Designing a minibinder for an Rsd/AlgQ family anti-sigma factor

A phenylalanine stands out on the helical surface of this target, an Rsd/AlgQ family anti-sigma factor from Gammaproteobacteria, with acidic and basic side chains nearby.

Target sequence: MLIVTTPAPEAIVERRSQSHRAIEKLVGHRAHMLSLYGELAAHRPYSGAENSEYILSLVQRFCQALIDYTADAHFRLYRFVDNNKERRESVSNIANQVYPAIEESTQLILDFNDKYDAGGDKENDLVSLEHDLSLLGEKLADRIEQEDLLVDVLRASRI

Starting binder, 63 residues: SRRARETRLYRRLLRLLQEYKESGGDEEIAEEIIEVLKELIRESDDDEFVEFIVEYVVDLLSR

That residue is target Phe75, and the binder meets it with helices 1 and 3. All structures and binding effects described here are computed predictions rather than measurements. Each variant is compared with the parent sequence, the best design up to that point, and its substitutions carry forward only where stated.

1. How would you describe the impact of R3I, Y56Q and R63N on binding? Prediction: Strongly negative, most likely. In the parent sequence, binder Arg3 pairs with target Asp68, binder Tyr56 rests against target His74 and Phe75, and binder Arg63 grazes target Asp82. The variant cannot be placed reliably. Losing the charge pair or the aromatic ring may be responsible.

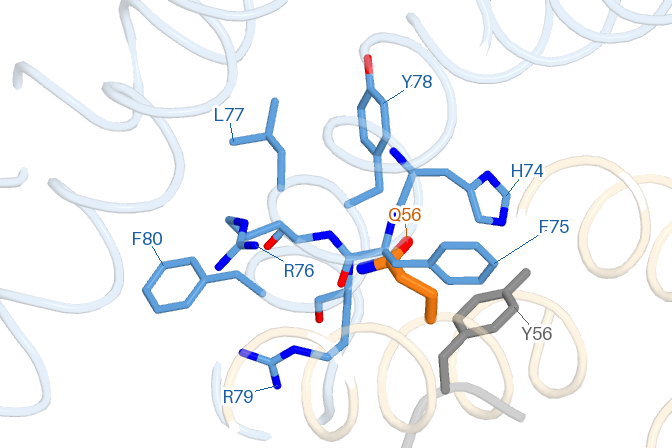
Y56Q overlaid on the parent pose, with the old side chain gray, the new one orange, and target residues including His74, Phe75 and Tyr78 blue. In every panel, a dashed line is a polar contact in that particular model; the text follows the consensus of the predictions, so the two can differ.

2. What do E48L, F49D and F52Y do to the binder's affinity for the target? Prediction: They lower it. On binder helix 3, Leu48 gives up a salt bridge to target Arg21, Asp49 loses the packing against target Asp72, Phe75 and Arg76, and Tyr52 retains only target Arg79. Binder Asp46 also parts from target Arg76. A carboxylate probably suits this patch poorly, though no substitution is isolated.

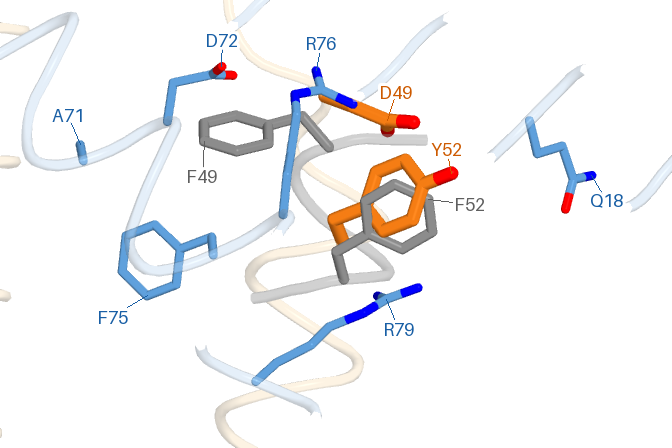
F52Y and F49D beside target Asp72, Phe75, Arg76 and Arg79.

3. Would the L14S variant hurt the binder's grip on the target? Prediction: Yes, it would weaken binding severely. Binder Leu14, on helix 1, nestles among target Thr70, Ala71, His74, Phe75 and Leu110. With serine, no dependable binding arrangement emerges, presumably because a small polar side chain cannot fill this largely nonpolar hollow.

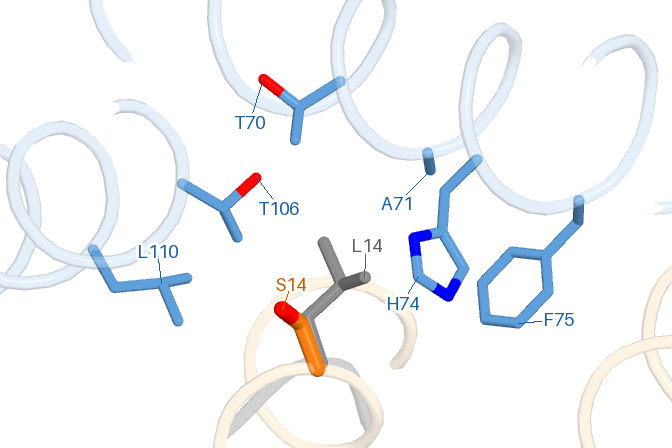
L14S overlaid on the parent pose, among target Ala71, His74, Phe75 and Leu110.

4. Assuming the D46R variant were built, would it beat the parent sequence at binding the target? Prediction: Probably not; it would fall far short. Asp46, in a binder loop, forms a salt bridge with target Arg76. The variant's placement is uncertain, but reversing the charge plausibly turns attraction into repulsion.

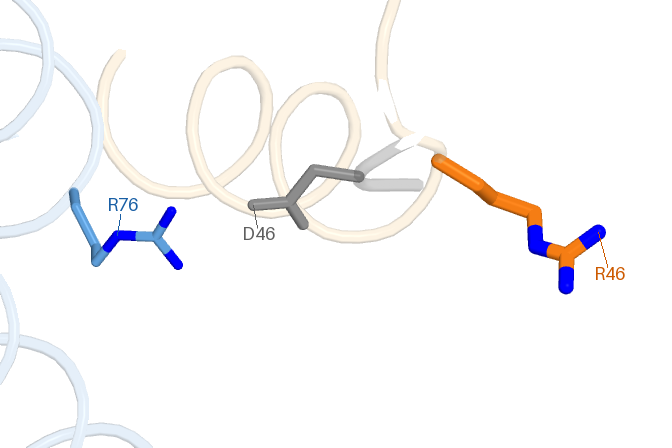
D46R overlaid on the parent pose, beside target Arg76.

5. How would you describe the impact of A4R on binding? Prediction: Strongly positive, most likely. On binder helix 1, Ala4 only brushes target Gln64, and Arg4 just brushes target Gln60 and Gln64, which hardly explains the gain. Elsewhere, binder Arg11 gains a hydrogen bond to target Asn113, and binder Phe52 and Tyr56 settle against target Phe75 and Tyr78, respectively. A4R joins the parent sequence.

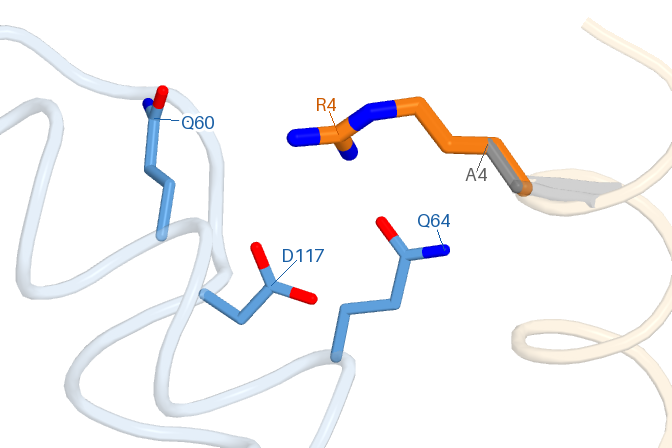
A4R with target Gln60, Gln64 and Asp117.

6. What do T7K, R15M and F49Y do to affinity? Prediction: They lower it sharply. In the parent sequence, binder Thr7 hydrogen-bonds to target Asp68, binder Arg15 pairs with target Asp111 and Asp114, and binder Phe49 lies against target Phe75 and its neighbors. Methionine cannot supply those salt bridges, but without a trustworthy model of the complex, the cause stays open.

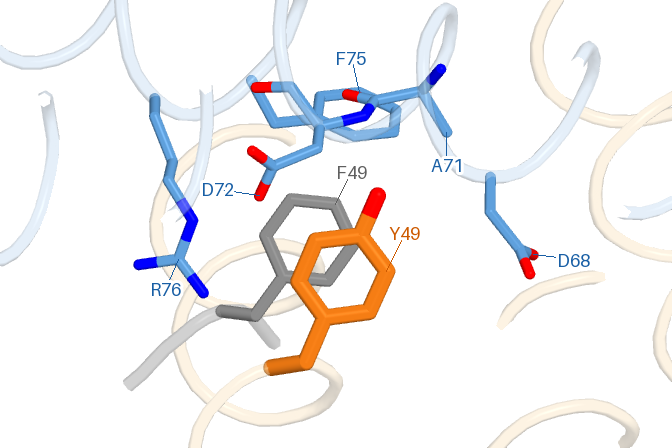
F49Y near target Ala71, Asp72, Phe75 and Arg76.

7. Would the variant with R4L, R11K and F52I hurt the binder's grip? Prediction: Yes, it would weaken binding. Binder Lys11 keeps the salt bridges to target Asp114 and Asp117 but lacks arginine's hydrogen bonds to target Asn113 and the Asp117 backbone. Binder Ile52 loses target Arg76, and Leu4 displaces the recently added arginine. Any of these could contribute.

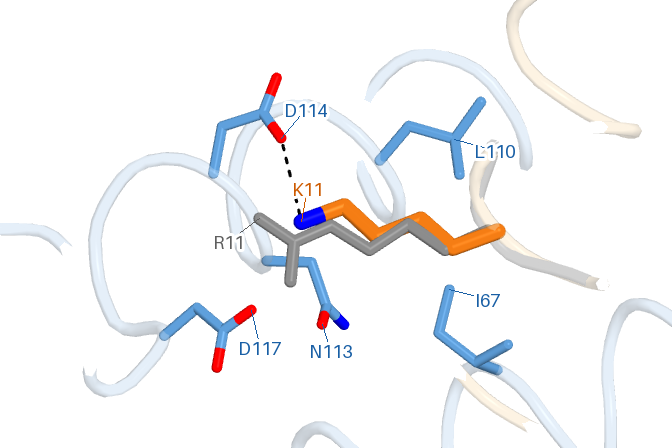
R11K with target Ile67, Asn113, Asp114 and Asp117.

8. Assuming a variant with R3K, R15L and Q18E were built, would it outbind the parent sequence? Prediction: Probably not; it would trail badly. No clear docking emerges. Binder Arg3 has little contact to lose, whereas Leu15 cannot reproduce arginine's salt bridges to target Asp111 and Asp114. Removing that positive charge while adding a negative one beside target Gln107 probably suits this acidic stretch poorly.

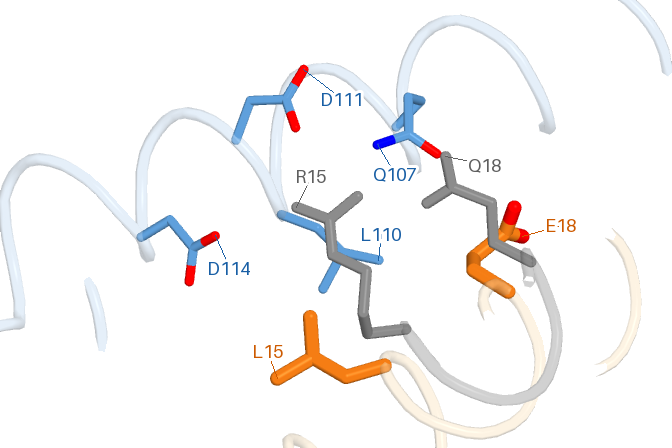
R15L and Q18E facing target Gln107, Leu110, Asp111 and Asp114.

9. How would you describe the impact of Q18A on binding? Prediction: Strongly negative, most likely. Binder Gln18 leans on target Gln107, which alanine scarcely reaches. Hydrogen bonds from binder Arg11 to target Asn113 and from binder Asp59 to target Tyr78 also disappear, as does binder Phe52's contact with target Phe75. The cost may lie in this wider rearrangement.

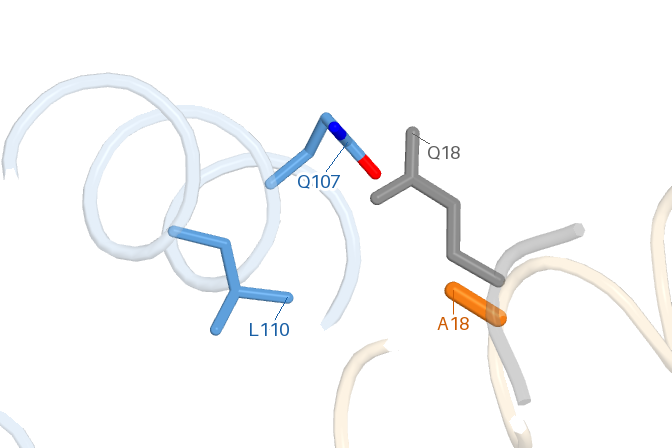
Q18A beside target Gln107 and Leu110.

10. What does Q18L do to affinity? Prediction: Nothing meaningful; affinity holds steady. Binder Leu18 keeps the contact with target Gln107 and adds target Leu110, while binder Phe52 slips off target Phe75. Glutamine's amide therefore seems dispensable here.

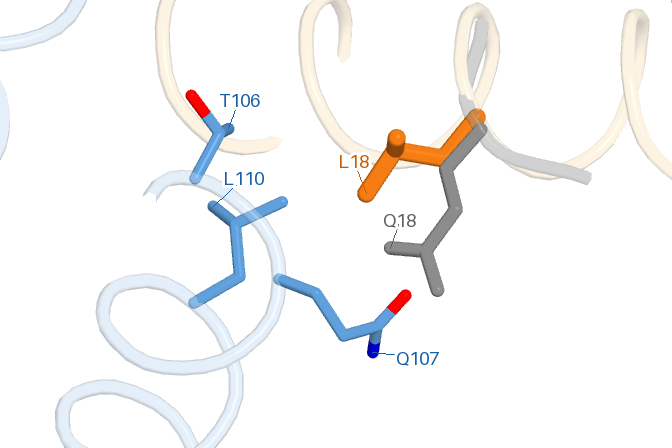
Q18L with target Thr106, Gln107 and Leu110.

11. Would the F52L variant hurt the binder's grip? Prediction: Yes, it would weaken binding. Binder Phe52 spans target Phe75, Arg76 and Arg79, whereas leucine holds only Arg76. Binder Tyr56 and Asp59 also lose touch with target Tyr78. The broad phenyl ring probably seats helix 3 better than a branched side chain does.

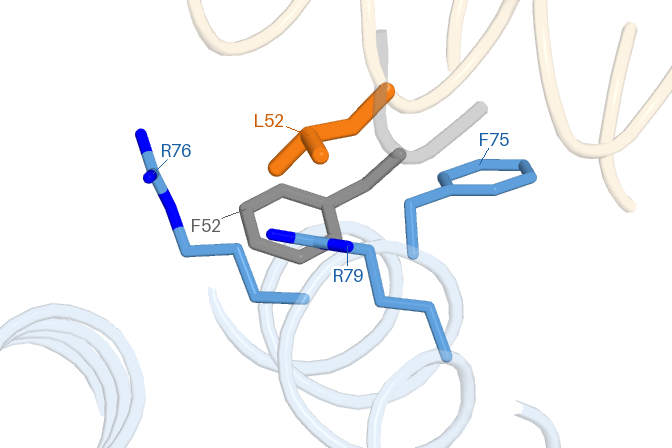
F52L against target Phe75, Arg76 and Arg79.

12. Assuming a variant with L13Y, Q18N and F52R were built, would it beat the parent sequence? Prediction: Probably not; it would bind far less well. Binder Leu13 and Phe52 both touch target Phe75 in the parent sequence, and binder Gln18 touches target Gln107. The variant finds no convincing position. Its Arg52 might repel target Arg76 and Arg79, but the other substitutions could matter too.

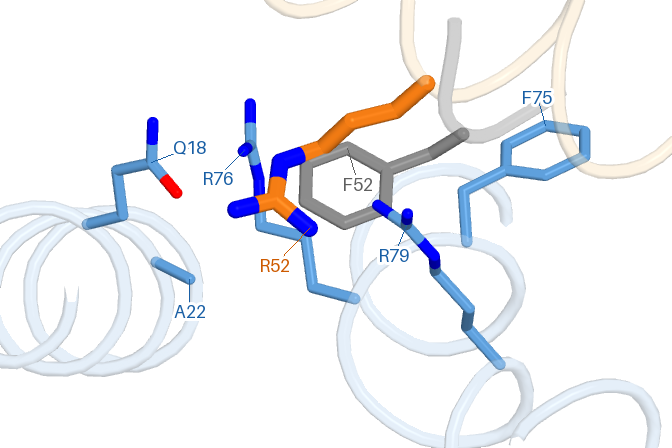
F52R near target Phe75, Arg76 and Arg79.

13. How would you describe the impact of Y10K on binding? Prediction: Positive, most likely. On binder helix 1, Lys10 preserves tyrosine's contact with target Ala71 and adds a salt bridge to target Asp68. Lysine seems to suit both neighbors, offering a hydrocarbon stem and a charged tip. Farther away, binder Glu51 gains a hydrogen bond to target Gln18. Y10K carries forward.

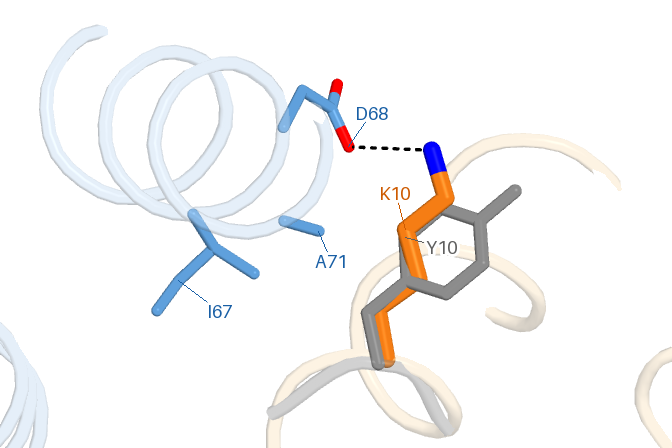
Y10K beside target Ile67, Asp68 and Ala71.

14. What do R11Y, Q18A and V36A do to affinity? Prediction: They raise it. Binder Tyr11 gives up arginine's links to target Asn113 and Asp117, but lies against target Ile67 and Leu110 and hydrogen-bonds to target Asp114. Binder Ala18 maintains contact with target Gln107, which gains hydrogen bonds with binder Arg15 and the Leu14 backbone. Position 36, on binder helix 2, has no lasting target contact before or after. Q18A alone is costly in variant 9, so its effect may depend on context or be outweighed here. No single substitution can take the credit, and all three enter the parent sequence.

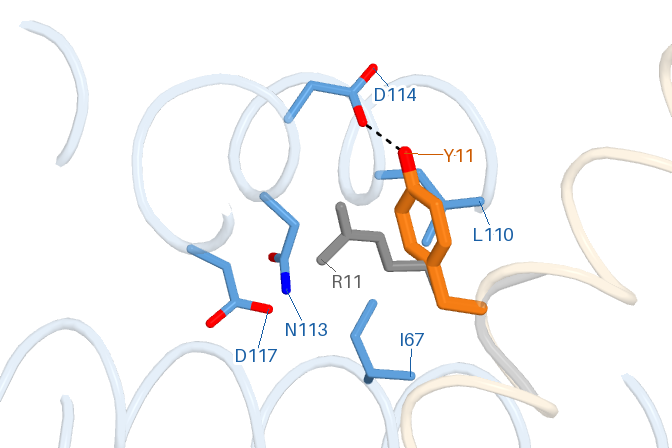
R11Y with target Ile67, Leu110, Asp114 and Asp117.

15. Would the R15K variant hurt the binder's grip? Prediction: No, binding should hold steady. Binder Lys15 retains target Leu110 and the salt bridge to target Asp114, while dropping the bridge to Asp111 and arginine's hydrogen bonds. A long, positive side chain appears sufficient. The parent sequence keeps arginine.

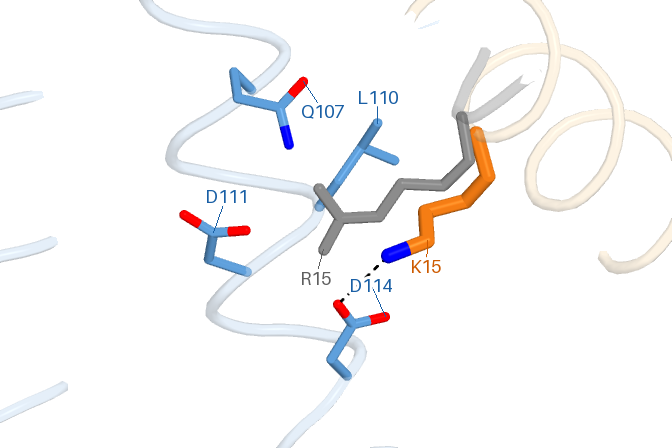
R15K facing target Gln107, Leu110, Asp111 and Asp114.

16. Assuming the E48W variant were built, would it outbind the parent sequence? Prediction: Probably not; it would fall far short. Binder Glu48 pairs with target Arg21, despite sitting near the like-charged target Glu14. Tryptophan covers target Gln18, Arg21 and Ala22 but forfeits that salt bridge. Binder Asp46 also loses target Lys25, and helix 1 loses its hydrogen bonds to target Gln107. Added bulk apparently cannot replace these polar links.

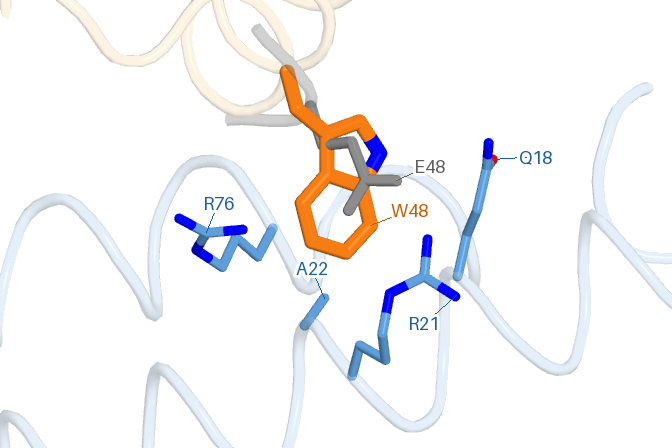
E48W among target Gln18, Arg21, Ala22 and Arg76.

The best design overall is variant 14, which carries A4R, Y10K, R11Y, Q18A and V36A. It is predicted to bind far better than the starting binder, and its interface is modelled with confidence.

Final sequence: SRRRRETRLKYRLLRLLAEYKESGGDEEIAEEIIEALKELIRESDDDEFVEFIVEYVVDLLSR

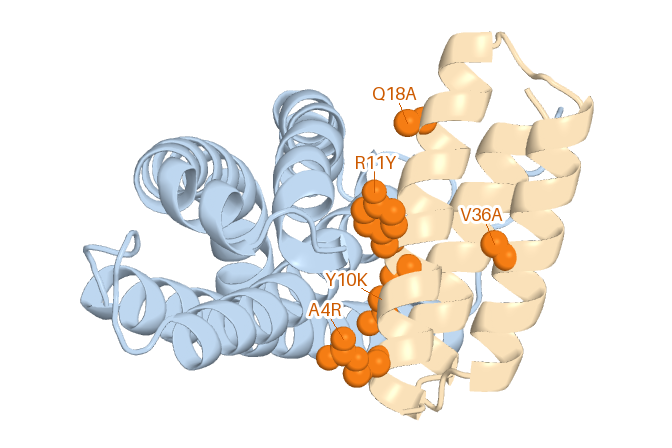
The final complex, with the target pale blue, the binder pale orange, and side chains that differ from the start as orange spheres.

What does this target want from a binder? The predictions favor a nonpolar center around target Phe75, formed by binder Leu13, Leu14, Leu17, Phe49, Ile53 and Tyr56, with Phe52 alongside against target Arg76 and Arg79. Single substitutions directly support leucine at 14 and phenylalanine at 52.

Around that center, they favor complementary charges. Binder helix 1 offers Lys10 to target Asp68, and arginine or lysine at 15 to target Asp114, while binder Asp46 and Glu48 meet target Arg76 and Arg21. Binder Arg4 is favored for unclear reasons, and Tyr11 and Ala18 are supported only as part of a combination. The predictions argue against shrinking binder Leu14 or Phe52, reversing the charge at 46, trading the acid at 48 for hydrophobic bulk, or assuming that alanine at 18 is safe on its own.